Researcher: The target is the ThiamineS protein from Dethiobacter alkaliphilus.

Target sequence: MKVIRVFLHNFLDTYSGQGPETELEILDGWQVRDVLAAIGIEPEIIGVVLVNKKLADKDTEIKANDRVDLYPLFGGG

Starting nanobody, numbered sequentially: QVQLQESGGGLVQAGGSLRLSCAVSGIIVSNYNVYWYRQAPGKQRELVAIIFSNGDTVYADSAKGRFTISRDNTKNTVYLQMDNLKPEDTAVYYCNAPDRYNGYWGQGTQVTVSS

Structure prediction before any mutation:
Amino acid sequence: MKVIRVFLHNFLDTYSGQGPETELEILDGWQVRDVLAAIGIEPEIIGVVLVNKKLADKDTEIKANDRVDLYPLFGGG
Amino acid sequence: QVQLQESGGGLVQAGGSLRLSCAVSGIIVSNYNVYWYRQAPGKQRELVAIIFSNGDTVYADSAKGRFTISRDNTKNTVYLQMDNLKPEDTAVYYCNAPDRYNGYWGQGTQVTVSS
């Protein structure tokens, strides 16, 4: 079983139903965009992705035991 | 009301340095993650660096080793020190301080690096 920790920052915790931190089972070859789909977050609302505290993007491959931090994109006024 | 004001941009020769400032009023800047973005003409806005409220920092690959983000809590100001500048660093630089639901943006400061 391959599991990651996902941290949902700012308003993103509203997608989890279980608070700002959740565990997610993943499959081989998953990327951050697959994590977003599993949680139900549209990729367009994500502005910053960290994988293991390093800046990443939505095409970054995810491995078991990774930490993923997600921050929303805020539009300018 | 919250205001972010970027300054410190200008014209500099390649290899030179600039220090950008993001002066903040209306919020205590150390309670926020603060981002520097840049946007060159005809390109999408891209992240340059983040300083988190706890003081941790992250950098885009294009910035690593050349740029340093920092914060002075007594001046409520975030800085971006840019060293060894290259023509491809030419862009408008913006600071951004999001809270739970909203983001606060500055107006931007132009950086132009000549060869």

Modeller: All structures and binding effects here come from computer prediction, not from laboratory measurement.

Researcher: Is the interaction with the target likely to be reinforced by mutating the binder's arginine 100 to valine?

Modeller: No, likely undermined. In CDR3, Arg100 forms a salt bridge with the target's Asp13 and hydrogen bonds to the backbone of Asn10 and Phe11. The variant cannot be placed reliably, probably because valine has neither the charge nor the reach.

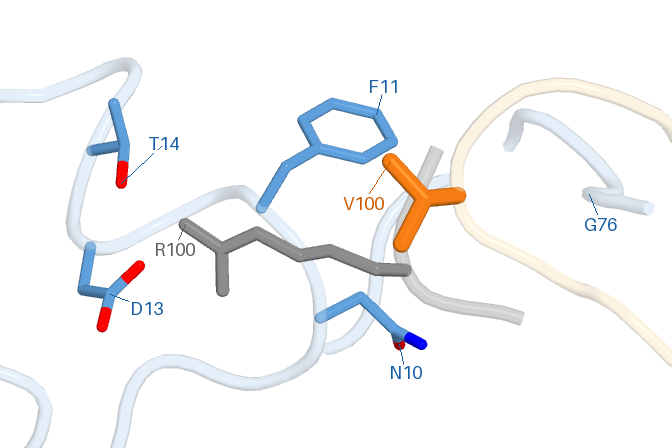
Arginine 100 to valine near Asn10, Phe11 and Asp13, with the old side chain gray, the new one orange and target residues blue. Dashes in these pictures mark polar contacts in a single prediction; the description keeps to bonds found in a majority of the models.

Researcher: Is asparagine 33 to serine harmful or helpful?

Modeller: Harmful, the prediction suggests. Asn33, in CDR1, only grazes the target's Tyr71, yet with serine the binding position becomes uncertain. So light a contact does not explain the loss.

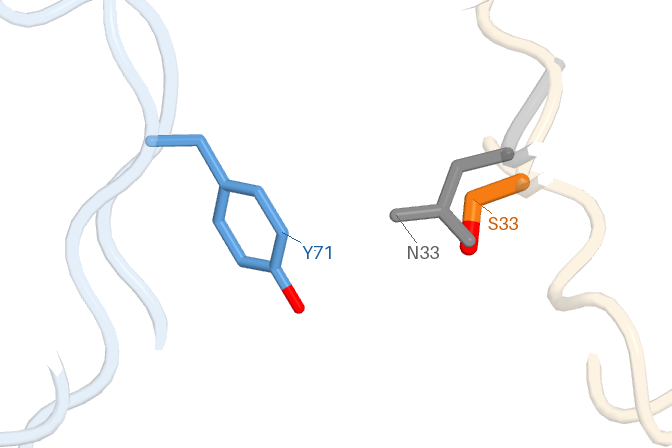
Asparagine 33 to serine beside the target's Tyr71.

Researcher: What does asparagine 33 to tyrosine do to affinity?

Modeller: It reduces predicted affinity. A ring could in principle stack against the target's Tyr71, but no dependable arrangement emerges. Since a smaller residue also loses, bulk cannot be the whole explanation.

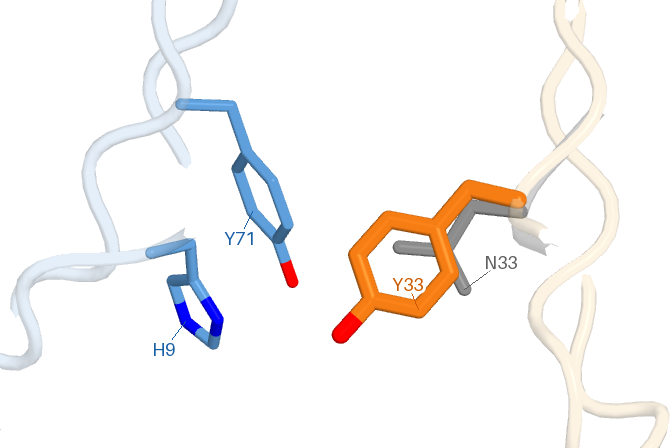
Asparagine 33 to tyrosine, overlaid on the parent's pose near the target's His9 and Tyr71.

Researcher: What's the binding outcome of asparagine 102 to lysine?

Modeller: No meaningful shift is predicted. Both side chains merely brush the target's Phe74, so the added charge at this CDR3 position seems to find nothing useful. The parent sequence stays.

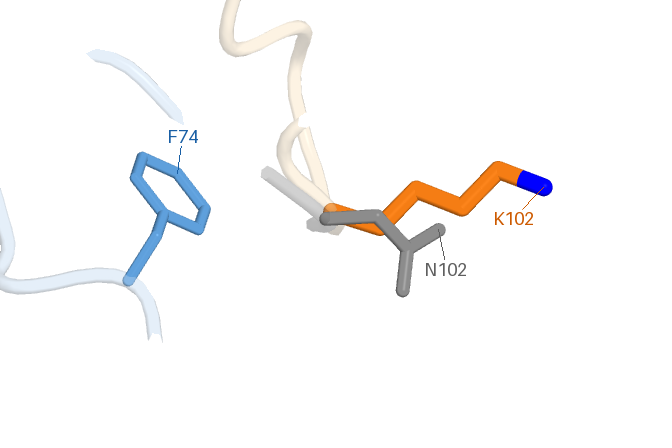
Asparagine 102 to lysine beside the target's Phe74.

Researcher: Does the asparagine 33 to phenylalanine variant hold on more tightly?

Modeller: Seemingly not; its modelled grip loosens. The faint contact with the target's Tyr71 gives way to an unresolved pose, as with tyrosine, so the hydroxyl is unlikely to be the problem. Asparagine's particular shape may suit this spot.

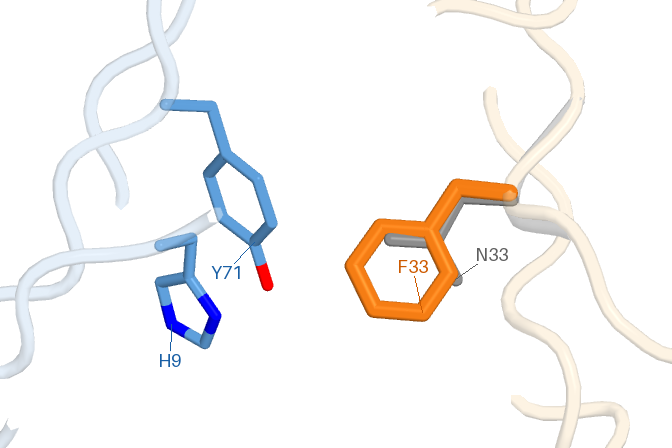
Asparagine 33 to phenylalanine, overlaid on the parent's pose near the target's His9 and Tyr71.

Researcher: Suppose we combine phenylalanine 52 to serine, arginine 100 to tyrosine, tyrosine 101 to leucine and glycine 103 to isoleucine. Would this become a poorer binder?

Modeller: Yes, a poorer one in the prediction, with no settled pose. In the parent, Phe52 of CDR2 rests against the target's Leu50 and Tyr71, Tyr101 against its Phe11, and Gly103 skims its Phe74. Removing Arg100's charge and Phe52's ring could both hurt, but the effects cannot be separated.

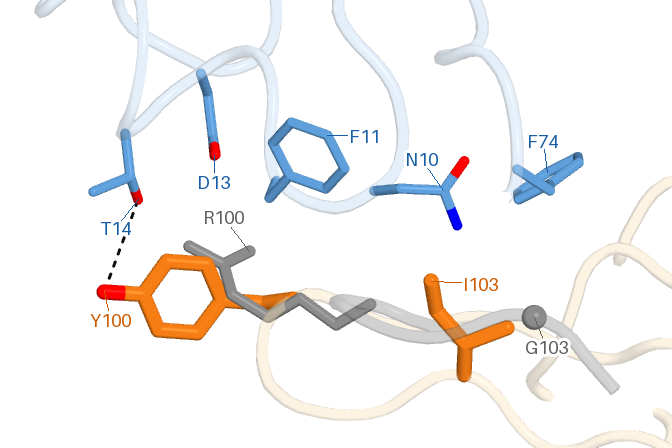
Arginine 100 to tyrosine and glycine 103 to isoleucine near the target's Phe11, Asp13 and Phe74.

Researcher: Is the interaction likely to be reinforced by aspartate 99 to leucine?

Modeller: No, likely undermined, and the placement becomes doubtful. Asp99 hydrogen bonds to the target's Asn10 through its own backbone, which leucine also has. Any effect is therefore probably indirect, perhaps through the shape of CDR3.

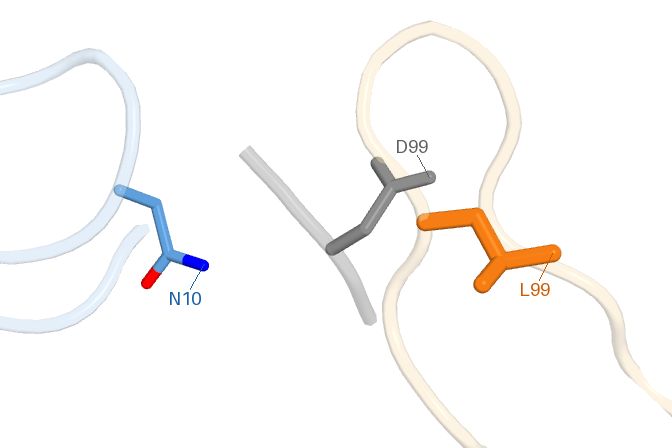
Aspartate 99 to leucine, overlaid on the parent's pose near the target's Asn10.

Researcher: Is it harmful or helpful to combine asparagine 33 to leucine, tyrosine 35 to lysine, phenylalanine 52 to leucine and tyrosine 101 to arginine?

Modeller: Harmful, by the prediction, which finds no convincing complex. The mutations strip away rings that cover hydrophobic target residues: Tyr35 on Val48, Phe52 on Leu50 and Tyr71, and Tyr101 on Phe11. Position 33 is already sensitive, so no single mutation can be blamed.

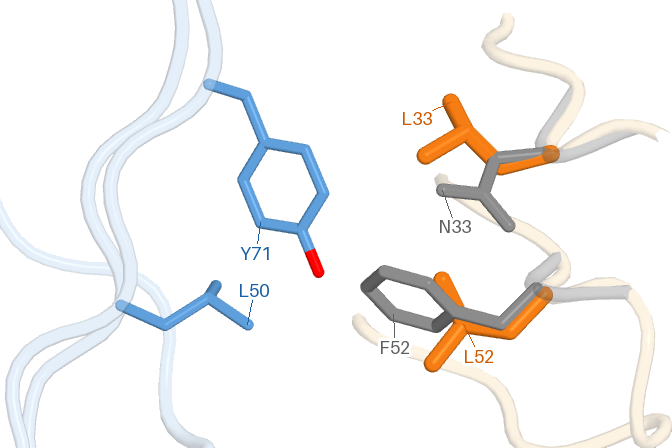
Phenylalanine 52 to leucine and asparagine 33 to leucine, overlaid on the parent's pose near the target's Leu50 and Tyr71.

Researcher: What does asparagine 102 to glycine do to affinity?

Modeller: It leaves predicted affinity about where it was. The light touch on the target's Phe74 disappears and the binder sits differently. Together with lysine, this suggests that the side chain contributes little. The parent sequence is kept.

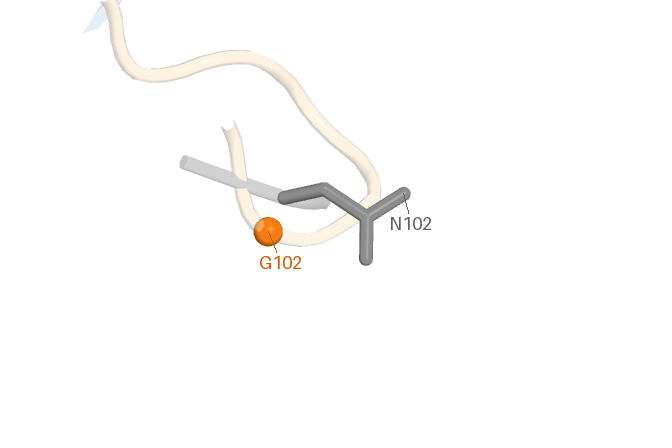
Asparagine 102 to glycine, with the old binder overlaid on the new pose and no target residue close enough to draw.

Researcher: What's the binding outcome of arginine 100 to threonine?

Modeller: A predicted reduction, with no trustworthy pose. Threonine can hydrogen bond, but like valine it is short and cannot form a salt bridge with the target's Asp13. Polarity alone appears insufficient.

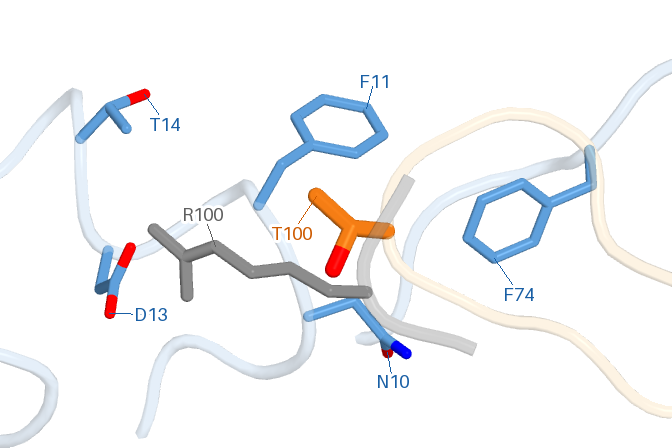
Arginine 100 to threonine, overlaid on the parent's pose near the target's Asn10, Phe11 and Asp13.

Researcher: Does the tyrosine 101 to isoleucine variant hold on more tightly?

Modeller: Seemingly not; its computed grip stays similar. Tyrosine lies against the target's Phe11, whereas isoleucine just reaches Phe11 and Phe74. A ring seems dispensable when the replacement is hydrophobic, though the parent keeps Tyr101.

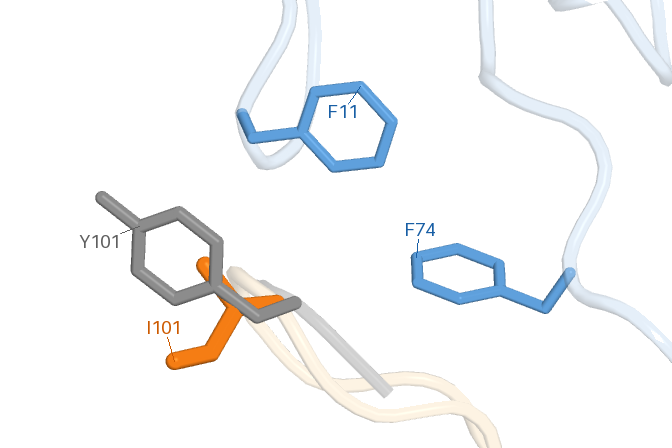
Tyrosine 101 to isoleucine near the target's Phe11 and Phe74.

Researcher: Suppose tyrosine 35 to phenylalanine were present. Would this become a poorer binder?

Modeller: No, it is predicted to be a better one. This CDR1 ring still meets the target's Val48 and now also presses against Tyr71. Without the hydroxyl, it may settle more closely onto that strand surface. This variant becomes the parent sequence.

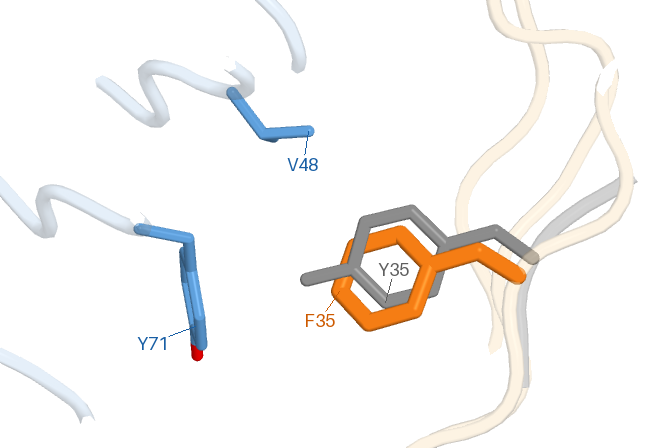
Tyrosine 35 to phenylalanine beside the target's Val48 and Tyr71.

Researcher: Is the interaction likely to be reinforced by asparagine 33 to aspartate, phenylalanine 35 to arginine, asparagine 96 to valine and proline 98 to valine?

Modeller: Yes, likely reinforced, and by a large margin. Arg35 gives up the packing against the target's Tyr71 but keeps Val48, adds Phe74 and hydrogen bonds to the backbone of Pro72. Arginine can do both jobs, having a greasy stem and a tip that donates hydrogen bonds.

In CDR3, Val98 lies against the target's Phe74 as proline did, and position 96 still has no lasting contact. Asp33, shaped much like asparagine, still grazes the target's Tyr71. Relative to the parent, Arg100 gains packing against the target's Asn10 and a hydrogen bond to its backbone. The credit belongs to the group, and all four mutations carry forward.

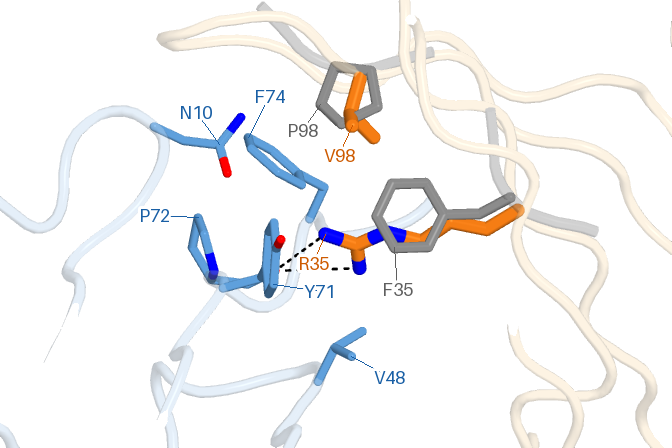
Phenylalanine 35 to arginine and proline 98 to valine near the target's Val48, Pro72 and Phe74.

Researcher: Are arginine 35 to lysine, isoleucine 50 to valine, aspartate 99 to glutamate and asparagine 102 to aspartate together harmful or helpful?

Modeller: Very harmful in the model, leaving no clear binding position. Each looks conservative, but lysine lacks arginine's broad hydrogen-bonding tip, and valine may fall short of the target's Val48, which Ile50 in CDR2 contacts. The CDR3 mutations add length or charge near the target's Asn10 and Phe74. Any of them could contribute.

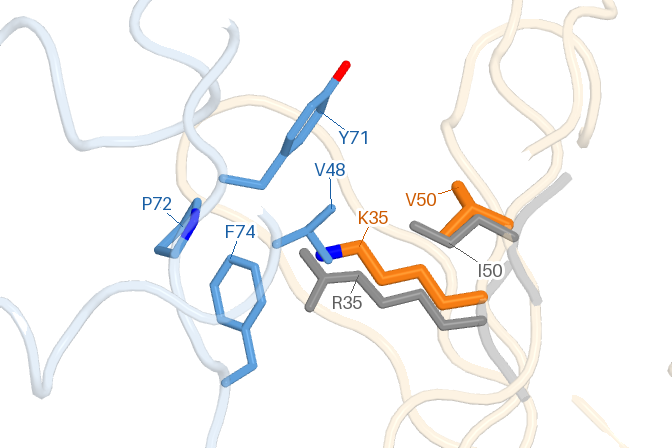
Arginine 35 to lysine and isoleucine 50 to valine near the target's Val48, Pro72 and Phe74.

Researcher: What does isoleucine 28 to threonine do to affinity?

Modeller: It raises predicted affinity. Neither residue at this CDR1 position makes sustained contact with the target, so the contacts offer no explanation. Thr28 joins the parent sequence.

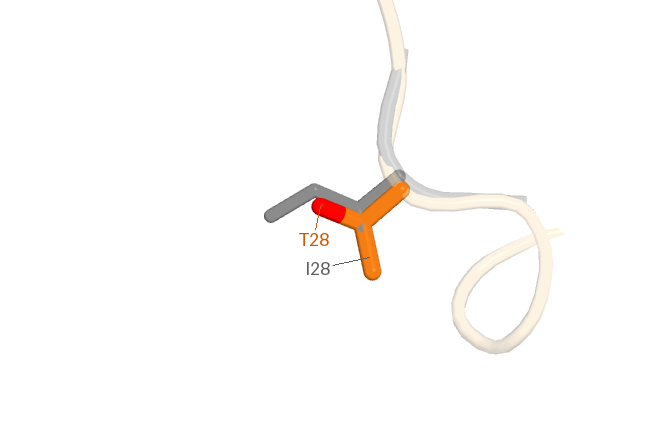
Isoleucine 28 to threonine, with no target residue close enough to draw.

Researcher: What's the binding outcome of valine 58 to phenylalanine, tyrosine 59 to phenylalanine, valine 98 to serine and aspartate 99 to phenylalanine?

Modeller: A large predicted reduction, with the pose left in doubt. In CDR2, Val58 fits against the target's Leu50 and Tyr59 brushes its Leu55. A ring at 58 might crowd that fit, serine offers less hydrophobic surface to the target's Phe74, and position 99 again turns hydrophobic. None of these effects is isolated.

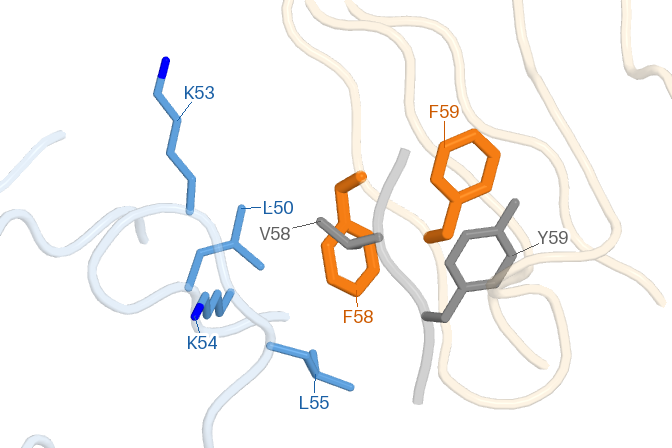
Valine 58 to phenylalanine and tyrosine 59 to phenylalanine near the target's Leu50 and Leu55.

Researcher: Does the glycine 103 to aspartate variant hold on more tightly?

Modeller: Seemingly not; its predicted grip loosens greatly. Aspartate presses against the target's Phe74, which glycine only skimmed, but the binder's Arg35 loses its packing on Val48 and its hydrogen bond to Pro72. A charged side chain at this CDR3 position may disturb the fit, so the added contact costs more useful ones.

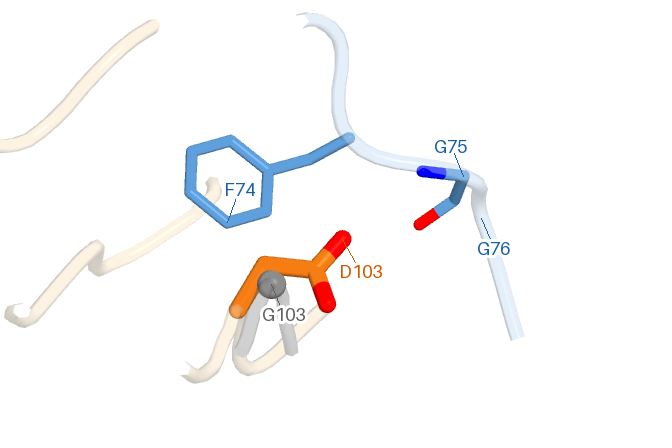
Glycine 103 to aspartate near the target's Phe74, Gly75 and Gly76.

Researcher: Suppose aspartate 33 to asparagine, arginine 35 to tyrosine, aspartate 99 to serine and asparagine 102 to glutamate were present. Would this become a poorer binder?

Modeller: Yes, a poorer one is expected. Tyr35 retains the target's Val48 but loses Phe74 and the bond to Pro72. Ser99 keeps the backbone bond to the target's Asn10, and positions 33 and 102 keep their faint contacts. That points toward Arg35 mattering, without isolating it.

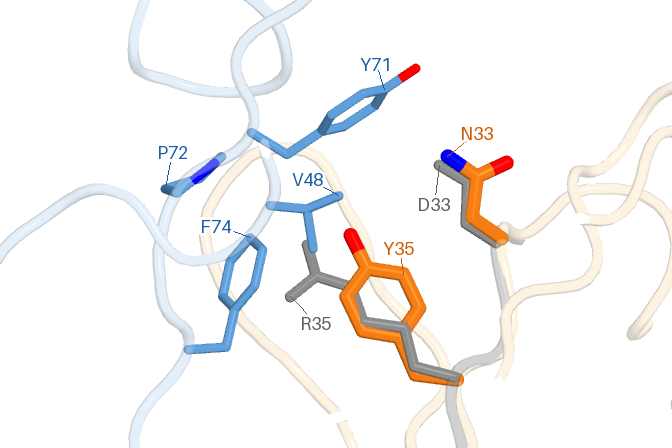
Arginine 35 to tyrosine and aspartate 33 to asparagine near the target's Val48, Tyr71, Pro72 and Phe74.

Researcher: Which design is best overall?

Modeller: The one carrying Thr28, Asp33, Arg35, Val96 and Val98. It is predicted to bind far better than the starting nanobody, with a confidently modelled interface.

Final sequence: QVQLQESGGGLVQAGGSLRLSCAVSGITVSNYDVRWYRQAPGKQRELVAIIFSNGDTVYADSAKGRFTISRDNTKNTVYLQMDNLKPEDTAVYYCVAVDRYNGYWGQGTQVTVSS

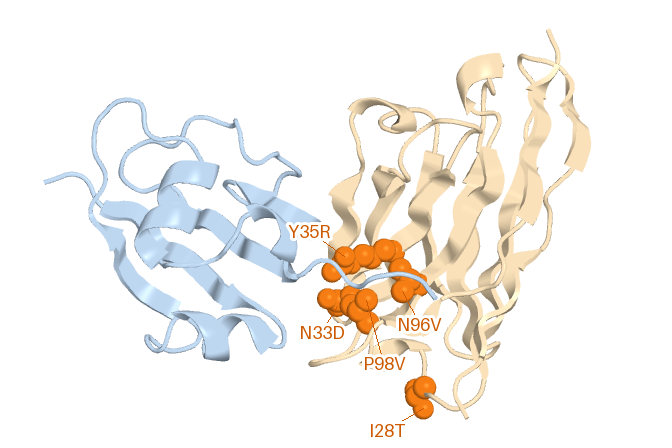
The final complex, with the target pale blue, the binder pale orange and side chains that differ from the start as orange spheres.

Researcher: What does this target want from a binder?

Modeller: The predictions favor hydrophobic cover with well-placed polar anchors. The binder's Leu47 meets the target's Leu55, Ile50 meets Val48, Phe52 and Val58 meet Leu50, and Phe52 also meets Tyr71. Val98 covers the target's Phe74, while tyrosine or isoleucine serves at 101 beside its Phe11. Framework Trp105 lies along the target's Gly75 and Gly76 and hydrogen bonds to that tail's backbone.

For anchors, they favor Arg100, pairing with the target's Asp13 beside the backbone bond from Asp99 to Asn10, and probably Arg35, spanning the target's Val48 and Phe74 while bonding to Pro72. They also prefer Thr28, for unclear reasons, and allow some freedom at 102. They disfavor short, uncharged residues at 100, serine or rings at 33, leucine at 99, and aspartate in place of Gly103.